A cysteine on the face of a helix, with a glycine and alanines for neighbours, marks this binding site. It belongs to a type III secretion system chaperone from Comamonadaceae, the target of an 86-residue helical minibinder. Nothing here is measured in a lab: structures and outcomes alike are computed predictions.

Target sequence: MLTASHPTAGNALLASYAATALGQSGPHDGSRLNLTVDERYRLQLRSLSDGRIQVRSRLCELPEAGPARDELLRSMGALACGRIQGAGAACVVDASERAFWLSQTAAASSTQEVDELVGDFVNELAFWGQVLSRQ

Starting binder: MTPLEKLASIFGITEDQLIRAIENQVEMVLLRKYDNIITEELIEKIADLVIEEIENEGVLKNVKGKTLAEVLEELIDKVLKEEGYN

Backbone model:
């Protein structure tokens, strides 16, 4: 046995997707894949132990505390609630980085399903990017 | 049908989607009001208390004319007040 000793199905899926990705991809360390889509959207894909794929991307730093941030957070909460049926991605806060991230976890069993997940995720990135740029 | 399932049904979402909405709204409210103490553990604690409030109270009578975000923020504010915040 001269290959990696026992990559999980998710690790093999990400490796296969990296070989066929339409975006720019970096080195793949088995369970993780860094990907750039449309030369601007930087995604982190990760295979999870339960067979799902997680996609994450950093949106921006938290704004300075104050009334403008409070209004933004209220607006983001309202938008997230109104979109909950159609969006599998969630805007979350990384406390240690003090930053907004977009995160989505979904089942995927083929490179086509991973590509669909990536496309859907990029659409949500574009949406939240617009929301955050309008401060 | 549980009160949580009924609330989700009123807004046309699944119970899992409602739980995600609760967790997200708790995070946004805590960031606005208690930024310096927010942790994942506090978010989970407050979200669990909001779910408990839905299950134990007649929140369903207070949803008319309100968005999901408005209903959840009111519940979160109530829970925070009961826990000694504000």
């Amino acid at each position: 046995m001269l290959t990696a000793s026992h990559p999980t199905a998710g690790n093999a899926l990400l490796a296969s997707y990296a070989a066929t990705a339409l975006g720019q991809s970096g080195p793949h360390d088995g369970s993780r894949l860094n990907l750039t889509v449309d030369e601007r959207y930087r995604l982190q894909l990760r295979s999870l132990s339960d067979g799902r794929i997680q996609v994450r991307s950093r949106l921006c730093e938290l704004p300075e505390a104050g009334p403008a941030r409070d209004e933004l957070l209220r607006s983001m909460g309202a938008l997230a609630c109104g979109r909950i049926q159609g969006a599998g991605a969630a805007c979350v806060v990384d406390a240690s980085e003090r930053a907004f991230w977009l995160s989505q976890t979904a089942a995927a069993s083929s490179t086509q399903e991973v590509d669909e997940l990536v496309g859907d995720f990029v659409n949500e990135l574009a949406f939240w990017g617009q929301v955050l740029s309008r401060q | 049908m549980t009160p949580l399932e009924k609330l989700a049904s009123i807004f046309g979402i699944t119970e899992d989607q409602l739980i995600r909405a609760i967790e997200n709204q708790v995070e946004m409210v805590l960031l606005r009001k208690y930024d310096n103490i927010i942790t994942e553990e506090l978010i989970e604690k407050i979200a669990d208390l909001v779910i408990e409030e839905i299950e134990n109270e007649g929140v369903l009578k207070n949803v008319k004319g309100k968005t999901l975000a408005e209903v959840l923020e009111e519940l979160i504010d109530k829970v925070l007040k009961e826990e000694g915040y504000n």

That cysteine is target C81, and binder Q25, L68 and A69 all rest against it. The binder's second helix runs from target I84 at one end of the site to L73 and V93 at the other. Just past this helix, binder D35 forms salt bridges with target R69 and R98.

Each mutant is built from and compared with the working design, meaning the best so far. Swapped residues always belong to the binder, and the partners they touch belong to the target.

The first mutant combines Q25M, in the second helix, with E73L, in the fifth. Q25 lies against target G77 and C81, while E73 pairs with target R74. Predicted affinity is far lower. No reliable bound arrangement emerges, so the cost of removing these polar groups is only a possible explanation.

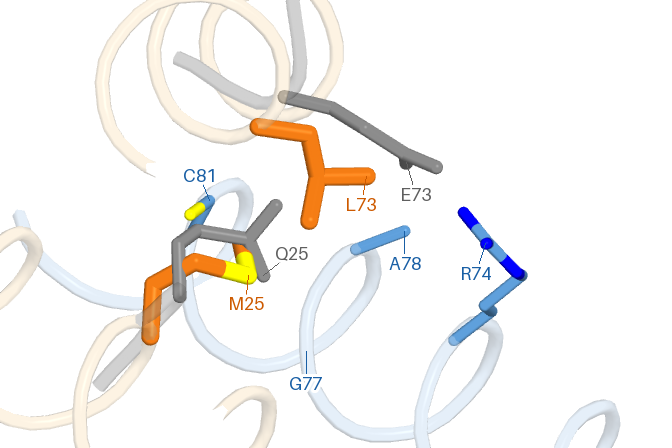
Q25M and E73L near target R74, G77 and C81, with old side chains gray, new ones orange and target residues blue. In every panel, a dashed line is a polar contact in that particular model; only those that persist from model to model count as bonds in the text.

L31Y and A69L enlarge a second-helix leucine touching target L73 and V93 and a fifth-helix alanine touching A78 and C81. The pair is predicted to be very damaging. The binder cannot be placed with confidence, perhaps because one or both positions lack room.

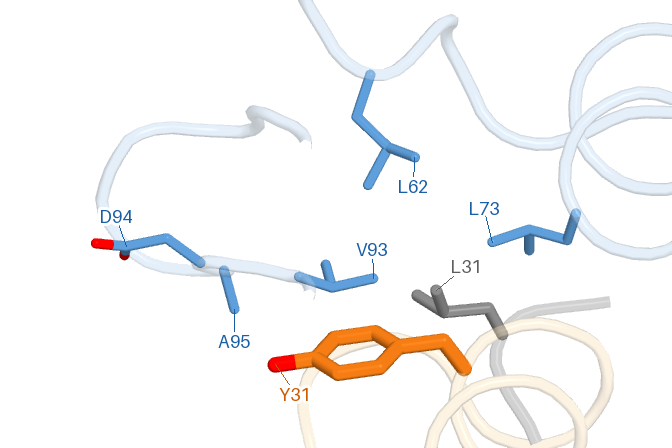
L31Y beside target L62, L73 and V93.

Next come N24V and E27N, in the second helix. N24 only grazes target G77, A80 and C91, and E27 hydrogen bonds to the backbone of V93. This mutant outperforms the start in silico and becomes the working design. V24 settles against A80 and A90, N27 keeps the backbone bond while contacting V92 and V93, and binder R20 now reaches target G88. A closer fit to this largely nonpolar patch probably helps, though neither swap can be credited alone.

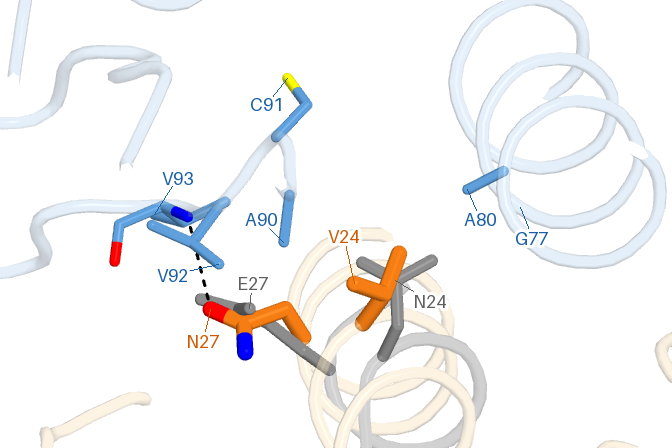
N24V and E27N with target A80, A90, V92 and V93.

N27L replaces that new asparagine, and R32N shortens a second-helix arginine lying along target D70 and L73. Together they are expected to hurt badly. There is no dependable complex to inspect, but a leucine side chain cannot hydrogen bond to V93, which may contribute.

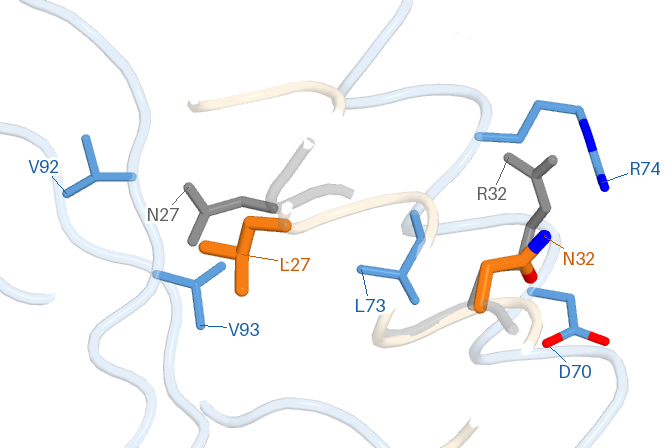
R32N and N27L near target D70, L73, V92 and V93.

In the mutant with M28F and D35E, the outgoing methionine sits mid-helix against target L73, M76 and C91, and the aspartate pairs with R69 and R98. The swaps are predicted to be tolerated, with no clear change, and are not kept. F28 adds contact with G77 and V93 and E35 preserves the salt bridges, but binder Q25 loses G77. The gains and losses may cancel.

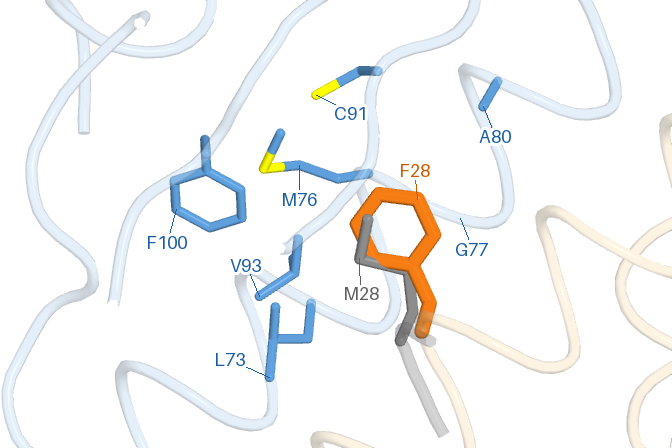
M28F among target L73, M76, G77, C91 and V93.

R20L alters the second-helix arginine covering target I84, G88 and A90, while D35F removes the acid facing R69 and R98. The mutant underperforms by a wide margin in silico. L20 loses G88, and F35 leans on L62 and R69 without any salt bridge. Binder N27 and L31 also shed some packing. Nonpolar contact seems a poor substitute for what is lost.

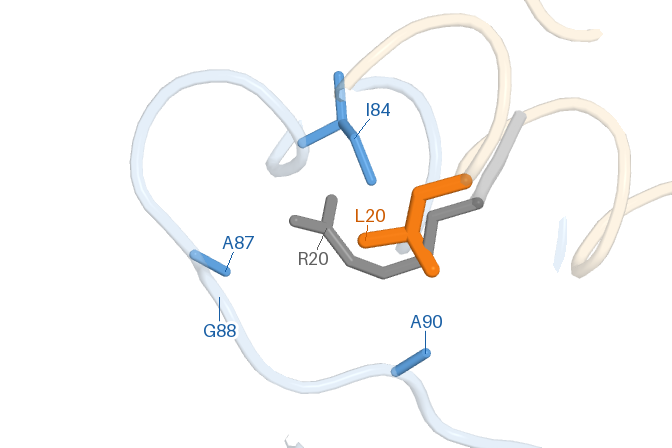
R20L beside target I84, G88 and A90.

A21R and R32P both fall in the second helix, where A21 touches target I84 and R32 meets D70 and L73. They are predicted to weaken binding severely, and no trustworthy placement results. Arginine may crowd the space by I84, and proline, lacking a backbone NH, may disturb the helix.

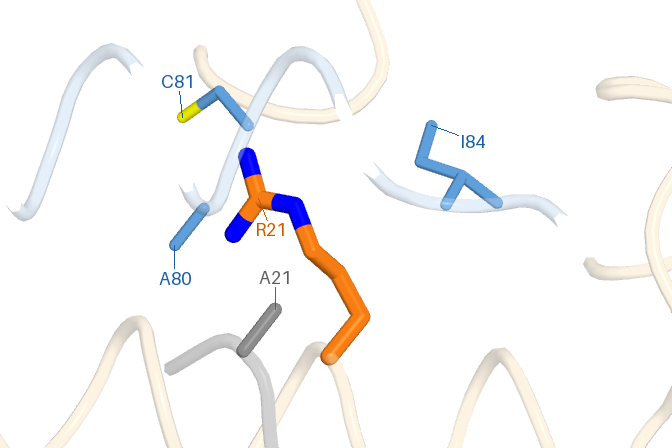
A21R near target A80, C81 and I84.

Another mutant joins R20H, at the contact with target I84, G88 and A90, to E40A, which removes a third-helix acid close to target D94. Predicted affinity is much lower. H20 keeps I84 and A90 but not G88, and A40 makes no lasting contact. Any relief of charge repulsion is apparently outweighed, possibly by the loss of arginine's reach.

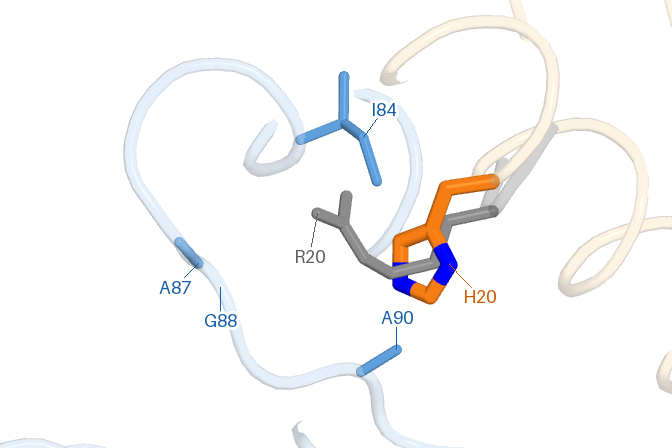
R20H with target I84, G88 and A90.

R20Q and R32H replace the arginines resting by target I84 and L73, respectively. This combination is expected to hurt greatly. Q20 misses G88, and although H32 adds contact with R74, binder D35 loses its bridge to R98. Losses at both ends of the site could account for the drop.

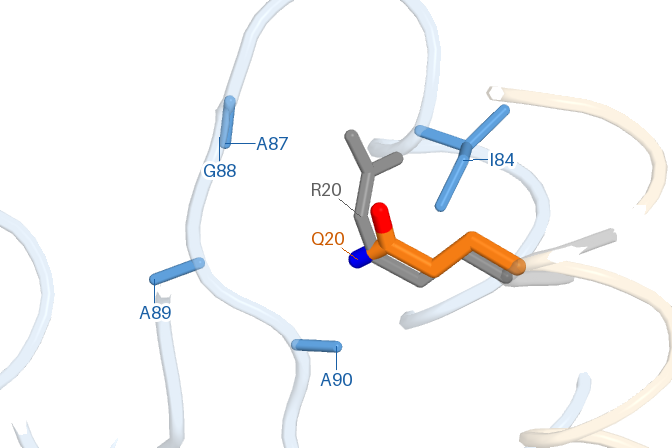
R20Q facing target I84, G88 and A90.

With R32E and L68W, the charge beside target D70 and L73 is reversed, and a fifth-helix leucine on C81 becomes tryptophan. The mutant underperforms heavily in silico. Its position on the target is uncertain, so crowding at C81 remains a guess.

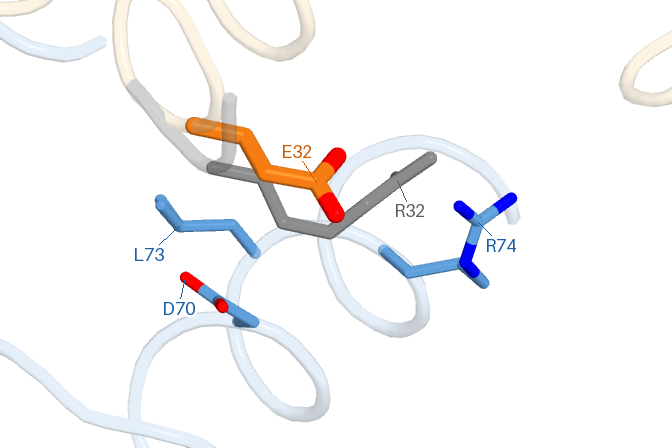
R32E near target D70, L73 and R74.

R20Y and R32W put aromatic rings where the arginines touch target I84, G88 and A90 at one end and D70 and L73 at the other. Predicted affinity is lower. Y20 gives up G88 but hydrogen bonds to the backbone of S103, and W32 adds R74. Binder Q25 loses G77 and binder D35 loses R98, so the new contacts seem to compensate only in part.

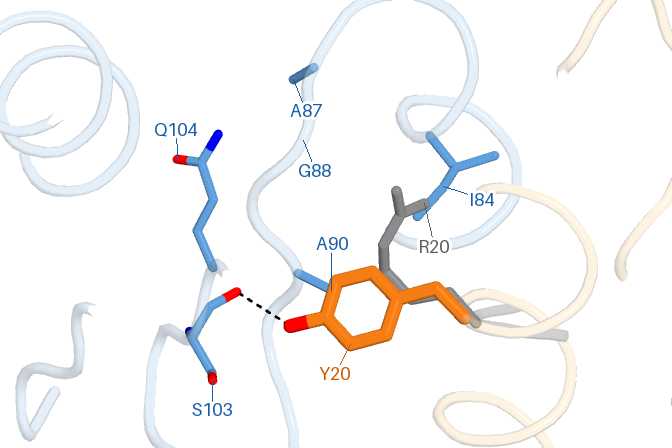
R20Y with target I84, A90 and S103.

Q25M and A69L now appear together, changing the glutamine against target G77 and C81 and the alanine against A78 and C81. They are predicted to be highly damaging. M25 keeps the same partners, but L69 and its binder neighbour L68 both lose C81, even as binder Q17 gains a bond to the backbone of I84. The larger residue at 69 may prop the fifth helix away from the cysteine.

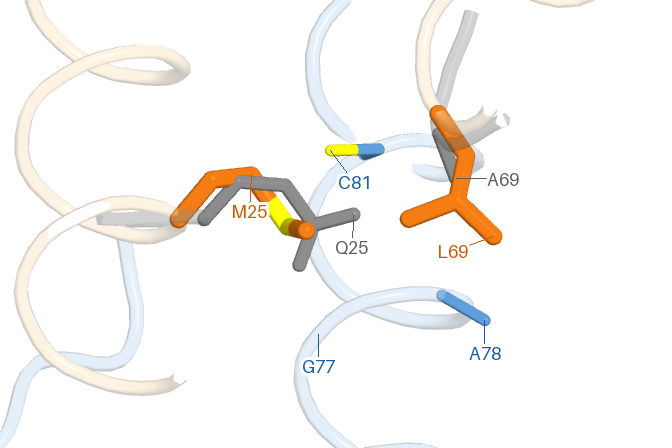
A69L and Q25M around target G77, A78 and C81.

R20H returns at the I84 end, accompanied by L31E. In the working design, L31 nestles among target L62, R69, L73, V93 and F100. The pair is predicted to weaken binding. H20 again lacks G88, E31 retains only L73 and V93, and binder D35 loses its salt bridges, despite added packing by binder M28 and R32. A charge probably suits this greasy patch poorly. The contacts do not explain why the drop is milder than when R20H comes with E40A.

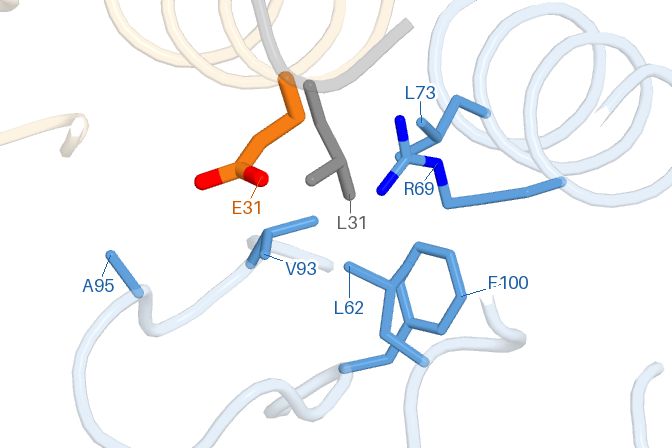
L31E among target L62, R69, L73, V93 and F100.

G12T changes a loop glycine whose backbone hydrogen bonds to target Q85, and Q17Y changes a second-helix glutamine that just brushes I84 and Q85. In silico, the mutant underperforms sharply. T12 keeps the bond and Y17 rests on I84, so the contacts offer no explanation. The loop may need glycine's backbone freedom.

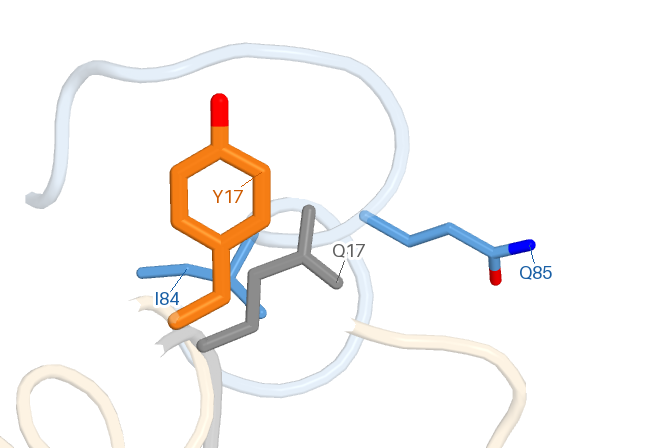
Q17Y beside target I84 and Q85.

L31V trims the leucine in the patch around target L73 and V93, while D35E lengthens the acid paired with R69 and R98. The combination is predicted to be advantageous, and both swaps enter the working design. V31 holds L73 and V93 with a smaller footprint, and E35 maintains the salt bridges. Since D35E brings no net gain alongside M28F, the benefit may come from valine or from the way these neighbours fit together.

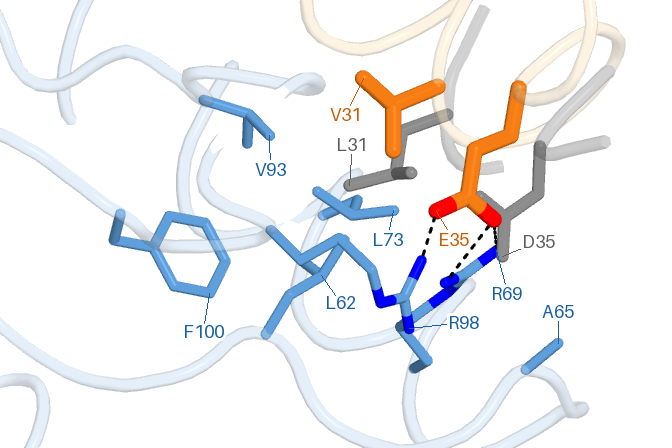
L31V and D35E with target R69, L73, V93 and R98.

M28L and Y34H change the methionine now touching target M76, C91 and F100 and a loop tyrosine with no stable partner. Predicted affinity is higher, and this mutant takes over as the working design. L28 contacts only M76, H34 also lacks a stable partner, and binder N27 picks up V92 again. A compact leucine might let the helix seat better, but an indirect effect of H34 is also possible.

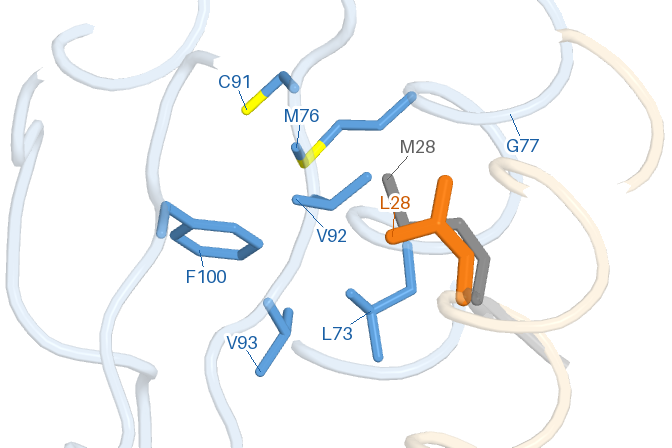
M28L near target M76, C91, V92 and F100.

R32E is then paired with E35N. R32 lies on target D70 and L73, close to the like charge of R74, and E35 bridges to R69 and R98. The swaps are predicted to weaken binding greatly. E32 does form a salt bridge with R74, but N35 manages only a hydrogen bond to R69, and binder N27, L28 and V31 all lose packing. The new charge pair apparently cannot replace the old ones.

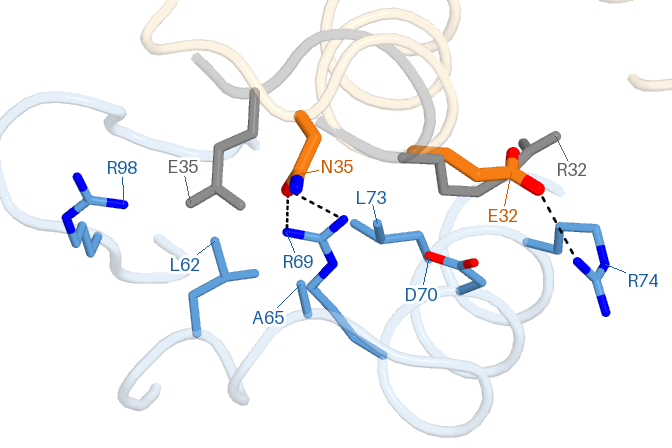
R32E and E35N with target R69, D70, R74 and R98.

N27D puts a charge on the residue that touches target V92 and bonds to the V93 backbone, and R32P replaces the arginine on D70 and L73. Predicted affinity is far lower. Both new residues keep those contacts, and binder E35 even adds L62, so the cause is not evident at the interface. Helix strain from proline or partial burial of the aspartate is plausible.

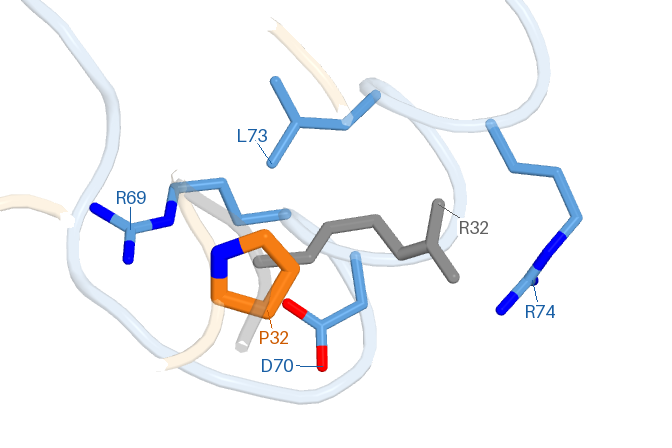
R32P beside target D70, L73 and R74.

L28K changes the leucine on target M76, and E73P changes a fifth-helix glutamate that now only skims target R74. These are expected to hurt severely. No convincing bound structure is found, though a charge in a nonpolar patch and a proline in a helix are both likely liabilities.

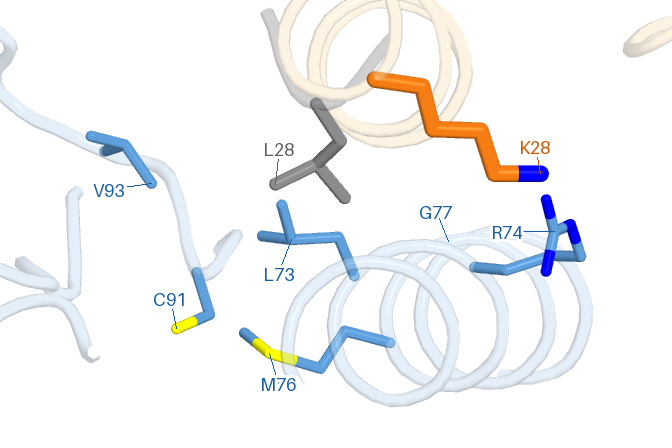
L28K, laid onto the earlier design's pose, near target L73, M76 and C91.

The best design overall carries N24V, E27N, M28L, L31V, Y34H and D35E. It far outperforms the start in silico, and its interface is predicted with confidence.

Final binder: MTPLEKLASIFGITEDQLIRAIEVQVNLVLVRKHENIITEELIEKIADLVIEEIENEGVLKNVKGKTLAEVLEELIDKVLKEEGYN

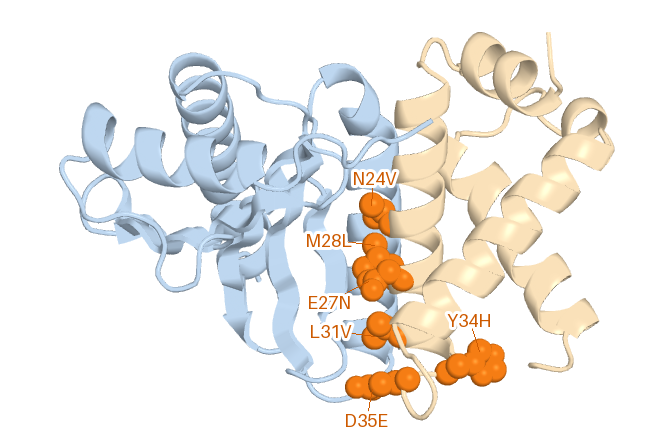
The final complex, with the target pale blue, the binder pale orange and side chains that differ from the start as orange spheres.

Because every mutant carries paired swaps, the preferences of single positions are inferences. The predictions favor a helix with modest nonpolar side chains at binder positions 24, 28 and 31, with L28 on target M76 and V31 on L62, L73 and V93, although the early contacts of V24 are not steady in the final complex. They also favor a neutral asparagine at 27 bonding to the target V93 backbone, and an acid at 35 facing target R69 and R98. Arginine remains the choice at binder 20, where it finally touches I84 and G88 and bonds to the A87 backbone, and at 32, along D70 and L73. Binder Q25, L68 and a small A69 cover target C81, while binder G12, I13, Q17 and A21 meet the I84 and Q85 end.

The same predictions argue against added bulk near target C81 and I84, charges at binder 28 or 31, prolines in the helices, and loss of the acid at 35. On this surface they favor a snug fit with the salt bridges intact over side chains that simply touch more of the target.